# Shaping a minibinder against a Dialister multidrug transporter

The target is a protein from the bacterium Dialister, annotated as a multidrug transporter; the sequence used here may be a single domain of it. Its binding site combines an arginine-rich patch, formed partly by the N-terminal loop, with a helical surface bearing aliphatic side chains and tyrosines.

Target sequence: MLFRGDPSEKDWQLFRKKIRGWQDAYMGKLVQEYMEILQKDVSASERFWTLEERIKKDRKNPGLIVEMSRRRLLSNLANLAAYGVIHKSDLEEFSDKMKKDIEEIMDYNGIDYK

Starting binder, 66 residues: MTPAEELYQLFLDATGDEEAAARAVRLIEEGDEDAAYDTIVEAAGHDPEELLVKHWALVVKYRLSQ

Folding the sequences together gives this model.
Amino acid sequence: MLFRGDPSEKDWQLFRKKIRGWQDAYMGKLVQEYMEILQKDVSASERFWTLEERIKKDRKNPGLIVEMSRRRLLSNLANLAAYGVIHKSDLEEFSDKMKKDIEEIMDYNGIDYK
Amino acid sequence: MTPAEELYQLFLDATGDEEAAARAVRLIEEGDEDAAYDTIVEAAGHDPEELLVKHWALVVKYRLSQ
Repeated sequence: MLFRGDPSEKDWQLFRKKIRGWQDAYMGKLVQEYMEILQKDVSASERFWTLEERIKKDRKNPGLIVEMSRRRLLSNLANLAAYGVIHKSDLEEFSDKMKKDIEEIMDYNGIDYK
Repeated sequence: MTPAEELYQLFLDATGDEEAAARAVRLIEEGDEDAAYDTIVEAAGHDPEELLVKHWALVVKYRLSQ
């Protein structure tokens, strides 16, 4: 039998409960960084194009857009952790299996997420 | 080895199928990571849990290299 590992119902419900708040907090961080870009002591055209390139990059970040799918839960959490949207403390309530899998992925990539 | 070459080797080791491995890497490069995983699981007949973690570990590595 071939199938993706489906997450526990607990982990899925936790993700649904938390994801909106995680993304909003991360967007708040991004808005502050955008304001800093716009306030730099460089030309207006430099500030405009720097911001445009930054937003273009950030639009691909899972802190802004995730697919709400059970089958993608592990990958979504791993990407959120890898991009600094969430940290280890954000996963405390998740199952031990989910936490172990995320830690293994982060360790493989040399990412210290606390 | 590049992250794409590491992905290819992981997929080849899991499936024994060069065509499936190459197709899965192309799907990753196109951004369709779930289709890549489905291709590999179908070709491998493997327990998806162990492959799933390794797959996503390398996909994270690939994304960060871009």

All structures and outcomes described here come from computation, and none has been checked by experiment.

At the start, binder helix 3 meets the basic patch: Asp34 forms a salt bridge with target Arg72, Asp38 pairs with target Arg4 and Arg71, and Tyr37 rests against that same Arg4. Binder helix 4 lies across target Leu74, Ile105, Tyr108 and their neighbors, while Glu6 of helix 1 hydrogen-bonds to target Tyr108. Each mutant is made from the running best and compared with it.

## The binder's loop and the target's N-terminus

The D47E mutant, altered in the loop before helix 4, is predicted to bind more tightly than the start. Asp47 has no steady contact with the target, whereas Glu47 lies against target Arg4 and hydrogen-bonds to its backbone. Glutamate carries the same charge one methylene farther out, which may suit the distance to this loop. Elsewhere, binder Leu52 gains contact with target Gly5, and binder Leu64 with target Tyr83. D47E is carried forward.

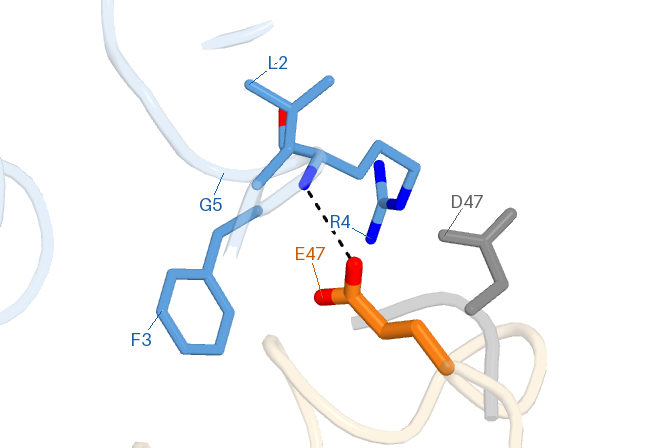
D47E beside target Leu2, Phe3, Arg4 and Gly5, with the old side chain in gray, the new one in orange and target residues in blue. Dashes in these pictures mark polar contacts in a single prediction; only those that persist from model to model count as bonds in the text.

## Around target Tyr108 and Asn109

K61Y, in helix 4, is computed to be unfavorable. Lys61 only grazes target Tyr108 and Asn109 in the running best, and with tyrosine in its place the complex cannot be modelled with confidence. A rigid ring may be harder to accommodate than a flexible lysine, but there are no reliable new contacts to confirm this. Lys61 stays.

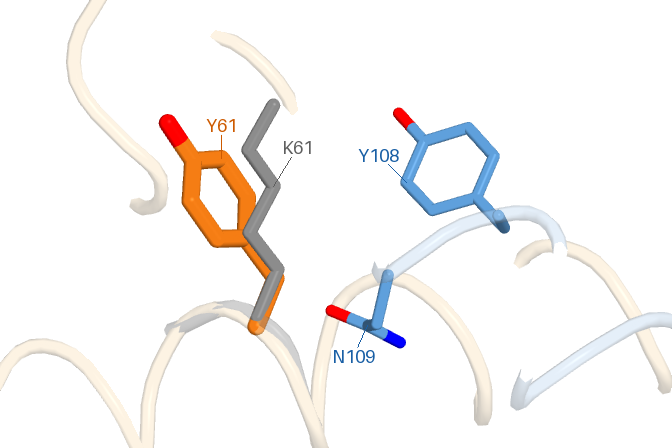
K61Y with target Tyr108 and Asn109.

With K61L at the same position, the binder is far less likely to bind, by the model. Again, lysine's light contact gives way to an uncertain placement of the binder, and the mutation is dropped. Since both an aromatic and an aliphatic replacement fare poorly, the position may favor lysine's charge or flexibility.

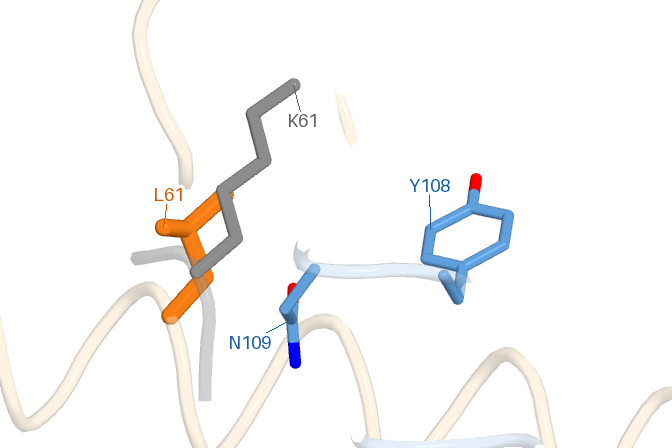
K61L next to target Tyr108 and Asn109.

E6I, in helix 1, is predicted to be severely damaging. Glu6 hydrogen-bonds to target Tyr108, which an isoleucine side chain cannot do, and the mutant has no dependable bound arrangement. The mutation also removes a charge and puts a β-branched residue in a helix, so the missing bond is only one possible cause. The running best keeps Glu6.

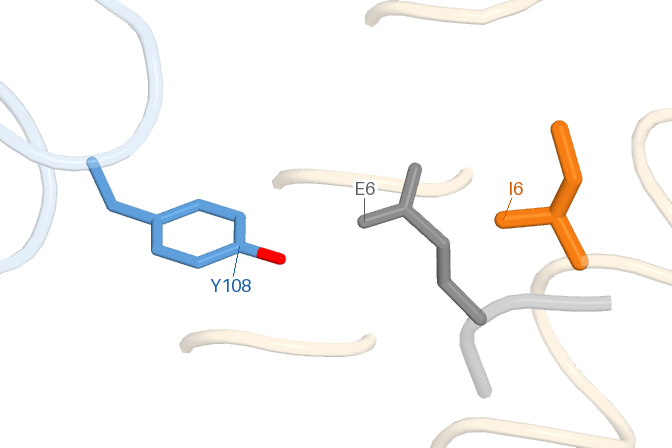
E6I near target Tyr108, with the mutant laid onto the earlier design's pose.

## Target Leu74 and the margins of the interface

L52E, early in helix 4, is predicted to be tolerated, with no clear gain or loss. Leu52 touches target Gly5 and Leu74; glutamate keeps the Leu74 contact, plausibly through its methylene groups. Binder Trp56 picks up contact with target Leu74, while binder Glu47 loses its hydrogen bond to the backbone of target Arg4. These shifts may offset each other, and the running best is unchanged.

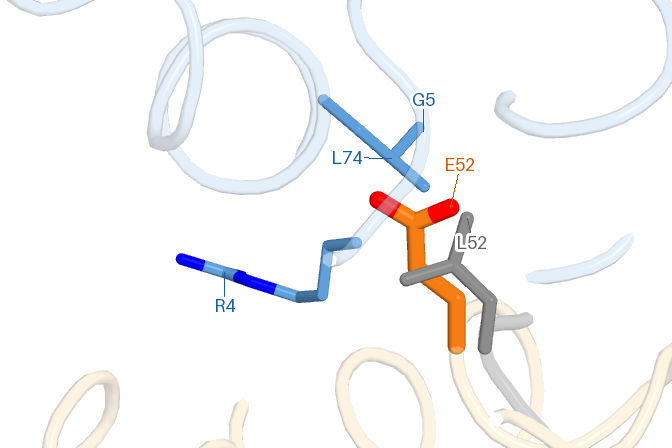
L52E with target Arg4, Gly5 and Leu74.

The mutant combining T15S in helix 1 with E42F in helix 3 is expected to be a stronger binder. Neither position contacts the target steadily, before or after. Elsewhere, binder Trp56 gains contact with target Leu74, and binder Val53 loses contact with target Glu104. The contacts do not explain the result, and neither mutation can be credited alone. Both join the running best.

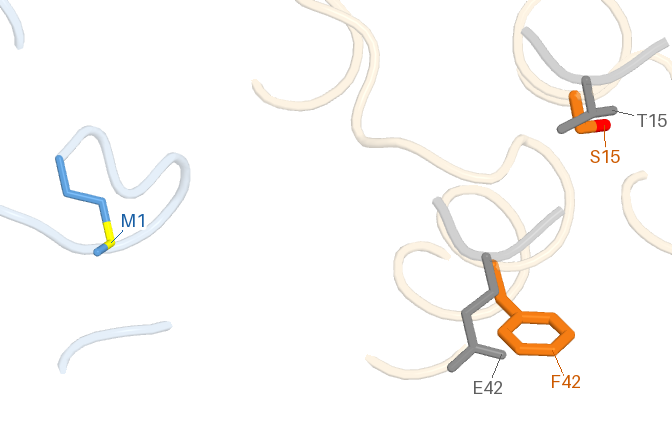
E42F and T15S, shown with target Met1.

E47D, which returns the loop residue to aspartate, is predicted to bind much more weakly. Asp47 is in contact this time: like Glu47, it lies against target Arg4 and hydrogen-bonds to it, and it adds packing on target Phe3 and a backbone hydrogen bond with target Leu2. Binder Val53 also regains target Glu104. However, binder Asp34 loses its salt bridge and packing with target Arg71 and leans on Arg72. The shorter side chain may reach the target's loop only at a cost to the fit of helix 3. Glu47 is retained.

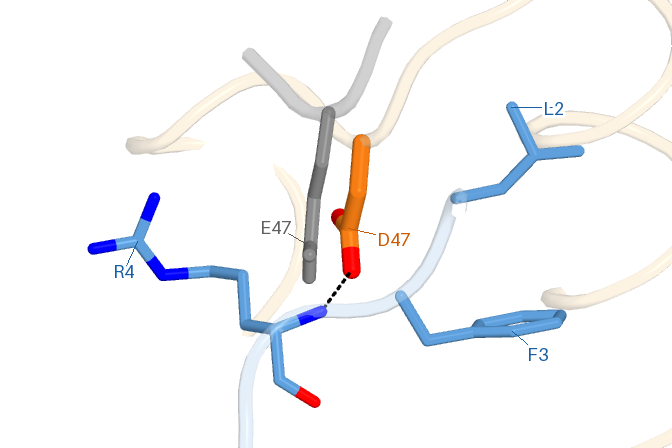
E47D beside target Leu2, Phe3 and Arg4.

## Helix 4 and its neighbors

L64P, near the binder's C-terminus, is computed to be highly unfavorable. Leu64 rests on target Tyr83, while the proline mutant yields no trustworthy model of the complex. Proline lacks both leucine's reach and the amide hydrogen used in helical hydrogen bonding, so it may remove the contact and distort the helix end together. Leu64 remains.

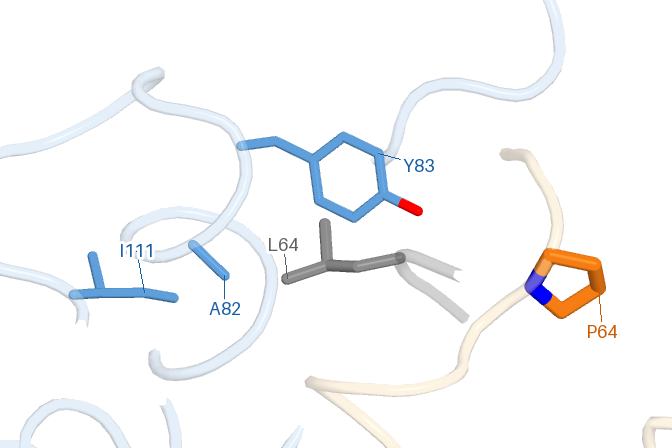
L64P near target Ala82, Tyr83 and Ile111, with the mutant superimposed on the earlier design's pose.

Pairing E6V in helix 1 with L58F in helix 4 makes the design far less likely to bind, by the model. Both original residues engage target Tyr108, Glu6 through a hydrogen bond and Leu58 through packing, and the double mutant cannot be placed reliably. Given the E6I result, another β-branched hydrophobic residue at position 6 might be enough to cause this, but the effect of Phe58 cannot be separated out. Neither mutation is kept.

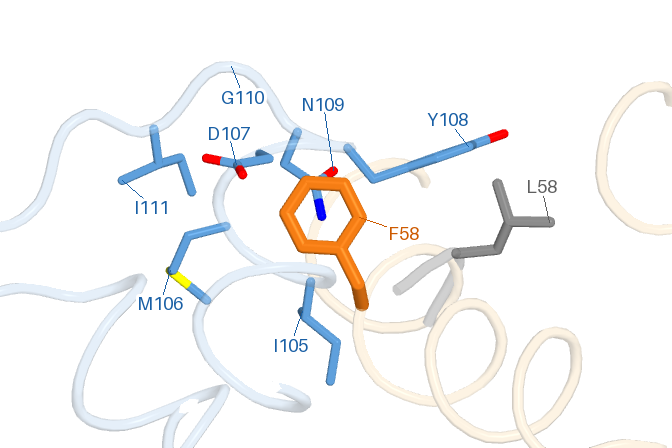
L58F beside the target stretch from Ile105 to Ile111, with the mutant laid onto the earlier design's pose.

Together, R63K and L64S at the end of helix 4 are predicted to be very damaging. Arg63 lies against target Asn79, although near the like charge of target Arg72, and Leu64 covers target Tyr83. Neither Lys63 nor Ser64 holds a steady contact, and binder Asp34 loses its salt bridge to target Arg71. The helix end appears to help seat the binder, though the loss cannot be assigned to either mutation. The pair is set aside.

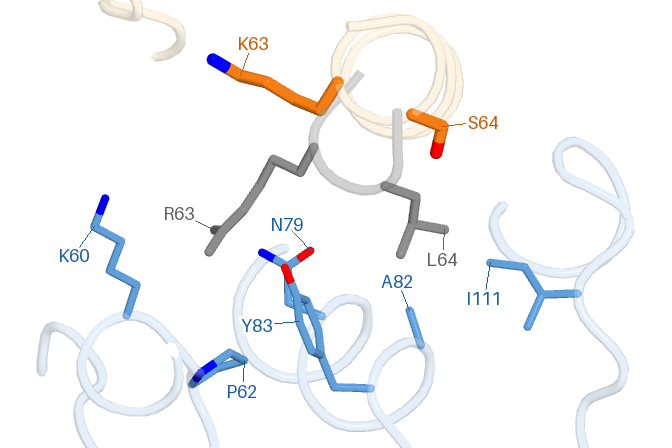
R63K and L64S with target residues including Pro62, Asn79, Tyr83 and Ile111.

W56V, in the middle of helix 4, is predicted to be advantageous. Trp56 contacts target Leu74 and Ser75; the much smaller valine keeps both and also meets target Ile105. Binder Val53 gains contact with target Glu104 and Ile105, while binder Val60 gives up Ile105. A reasonable inference is that removing the bulky indole lets the helix settle more snugly on this largely aliphatic surface. W56V becomes part of the running best.

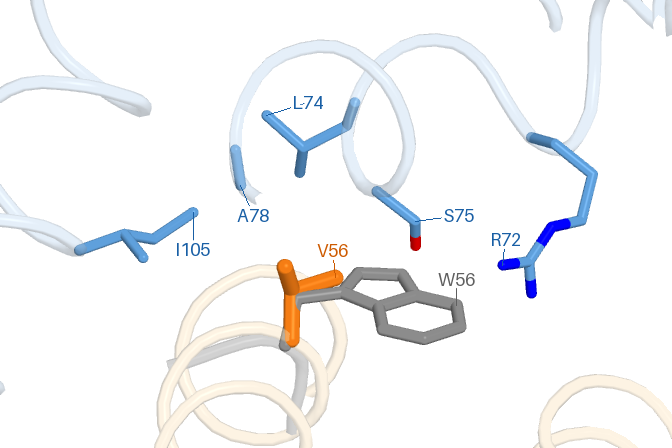
W56V among target Arg72, Leu74, Ser75, Ala78 and Ile105.

## From target Arg4 to Leu74

A mutant carrying Y37D in helix 3 and E47Y in the loop is expected to be a far weaker binder. In the running best, Tyr37 lies against target Arg4, and Glu47 contacts target Phe3 and Arg4 while hydrogen-bonding to the Arg4 backbone. Asp37 makes no steady contact despite its complementary charge, and Tyr47 only brushes target Leu2 and Arg4. New contacts, from binder Glu33 to target Arg72 and binder Val41 to target Leu2, apparently cannot make up for the looser hold on Arg4. Both mutations are discarded, with their separate effects unknown.

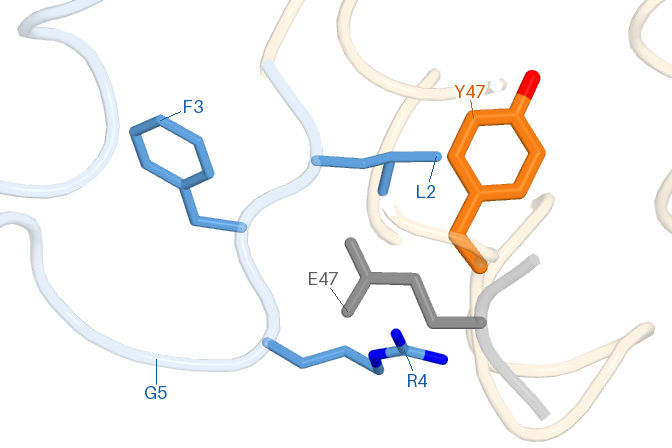
E47Y with target Leu2, Phe3, Arg4 and Gly5.

L52E, now made in a binder that carries Val56, is computed to be neutral. Here Leu52 touches target Arg4 and Leu74, and glutamate retains only Leu74. No salt bridge to the nearby arginines appears, a reminder that placing opposite charges in the same area does not ensure that they pair. The running best keeps leucine.

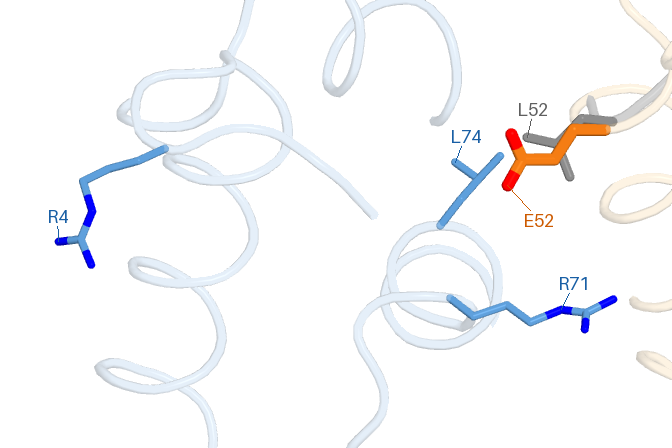
L52E near target Arg4, Arg71 and Leu74.

L52K puts a positive charge at that position and is predicted to bind about as tightly as the running best. Leucine's packing on target Arg4 and Leu74 gives way to glancing contact with Arg71 and Leu74, and binder Glu47 loses touch with target Phe3. With leucine, glutamate and lysine all faring alike, position 52 seems to contribute little. The mutation is not adopted.

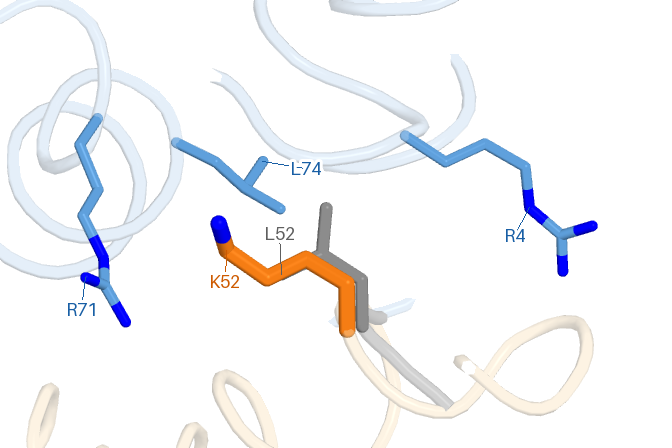
L52K near target Arg4, Arg71 and Leu74.

The V56Y mutant, with an aromatic ring back in the middle of helix 4, is predicted to bind more weakly. Like tryptophan, tyrosine contacts target Leu74 and Ser75 but misses Ile105. Binder Asp38 and Glu47 gain salt bridges to target Arg4, and binder Lys54 meets target Tyr108. In exchange, the binder loses the Glu6 hydrogen bond to target Tyr108 and the salt bridges from Asp34 to target Arg72 and Asp38 to target Arg71. Such scattered changes suggest that a large ring here shifts the whole binder. Val56 stays.

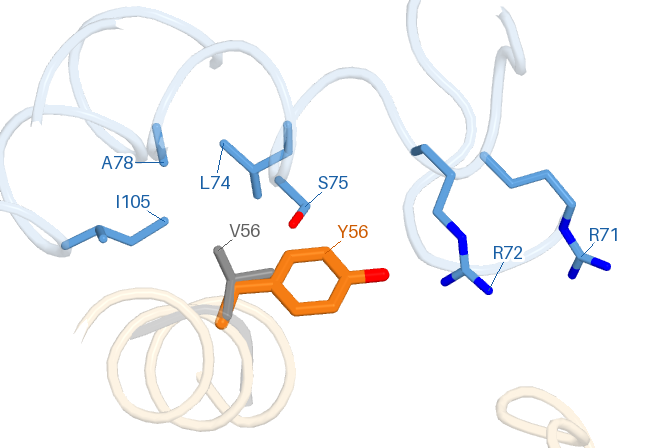
V56Y with target residues including Arg71, Leu74, Ser75 and Ile105.

## Aromatic contacts around the rim

E6D shortens the acidic side chain in helix 1 and is predicted to be tolerated, with little change either way. Glu6 hydrogen-bonds to target Tyr108, whereas Asp6 scarcely reaches it. The bond itself therefore looks dispensable, and the E6I result more plausibly reflects lost charge or an ill-suited hydrophobic, branched side chain. Glu6 remains in the running best.

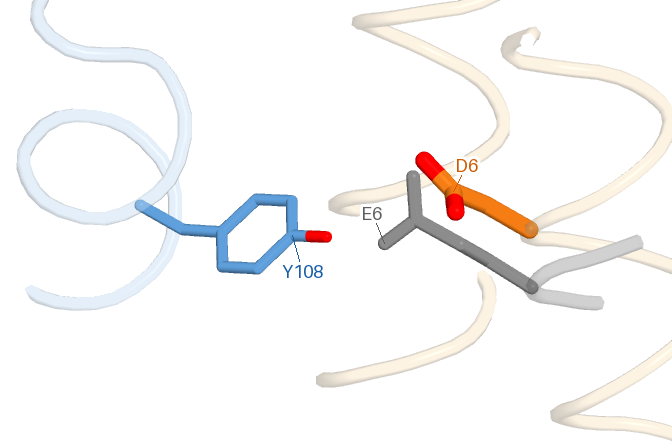
E6D beside target Tyr108.

R63P, late in helix 4, is computed to be strongly unfavorable. Arg63 now only skims target Pro62, Asn79 and Tyr83. Proline packs against Tyr83, and binder Val60 gains target Ala78 and Ile105. Yet distant polar contacts disappear: binder Glu6 with target Tyr108, binder Asp34 with target Arg72, and binder Asp38 with target Arg71. Proline probably distorts the helix and alters how the binder sits, outweighing the added packing. Arg63 is kept.

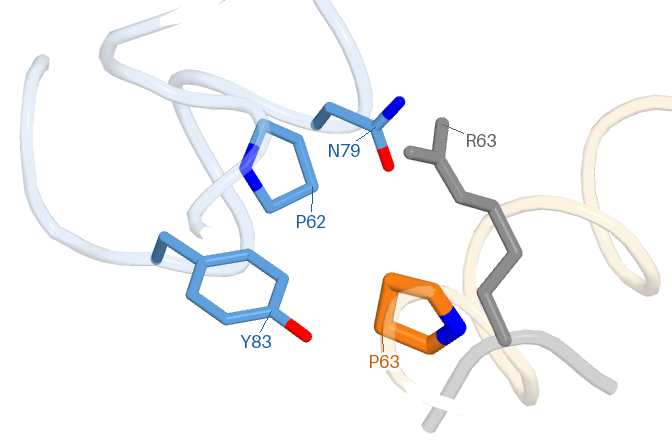
R63P with target Pro62, Asn79 and Tyr83.

With Y37F in helix 3, the design is about equally likely to bind, by the model. Phenylalanine lies against target Arg4 just as tyrosine does. Aromatic rings commonly pack well with arginine, and this comparison suggests that the hydroxyl adds little. The running best retains Tyr37.

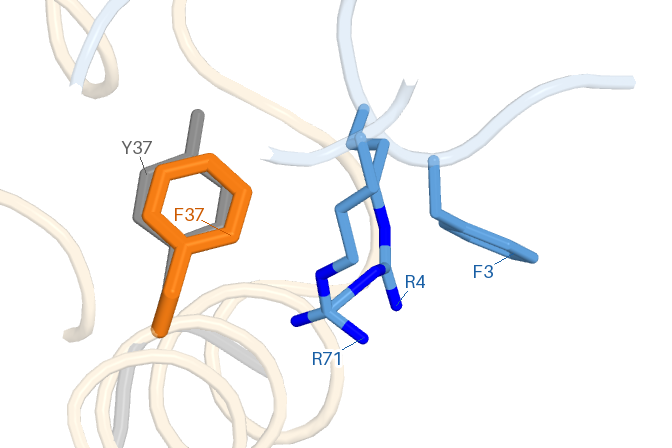
Y37F beside target Phe3, Arg4 and Arg71.

L58R, in helix 4, is expected to give neither a stronger nor a weaker binder. Arginine preserves leucine's contact with target Tyr108, perhaps because its long chain and flat guanidinium group can also lie against a ring. Binder Lys61 gains a backbone hydrogen bond with target Asn109, while binder Val41 and Glu47 lose contact with target Phe3. Leu58 stays.

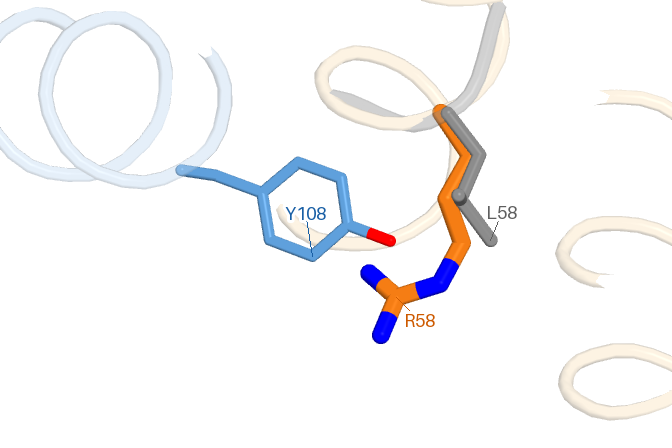
L58R next to target Tyr108.

## The whole interface

The best design overall carries T15S, E42F, D47E and W56V. It is predicted to bind far more tightly than the start, and its interface is modelled with confidence.

Final binder: MTPAEELYQLFLDASGDEEAAARAVRLIEEGDEDAAYDTIVFAAGHEPEELLVKHVALVVKYRLSQ

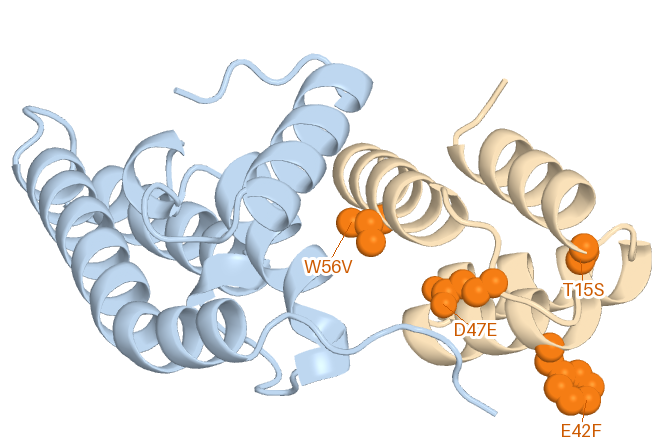
The final complex, with the target in pale blue, the binder in pale orange and the side chains that differ from the start as orange spheres.

Against the target's basic patch, the predictions favor an acidic helix 3. Binder Glu33 pairs with target Arg72, binder Asp34 with target Arg4, Arg71 and Arg72, and binder Asp38 with target Arg71. These acids are not mutated directly, but several mutants predicted to bind more weakly lose salt bridges here. The target's N-terminal loop is best met by glutamate rather than aspartate at binder position 47, along with an aromatic ring, tyrosine or phenylalanine, at position 37.

Along helix 4, the predictions favor compact hydrophobic side chains over target Leu74 and Ile105. Valine suits binder position 56 better than tryptophan or tyrosine, with Val53 and Ala57 packing alongside it, and binder Leu64 is worth keeping against target Tyr83. Binder position 6 does well with either acidic residue, and position 61 with lysine. There is more freedom at position 52, which accepts either charge, and at position 58, which accepts arginine.

The computed outcomes argue against proline at binder positions 63 and 64, large rings at 56, hydrophobic replacements at 6 and 61, and paired mutations that strip away the contacts around target Arg4 or Tyr83.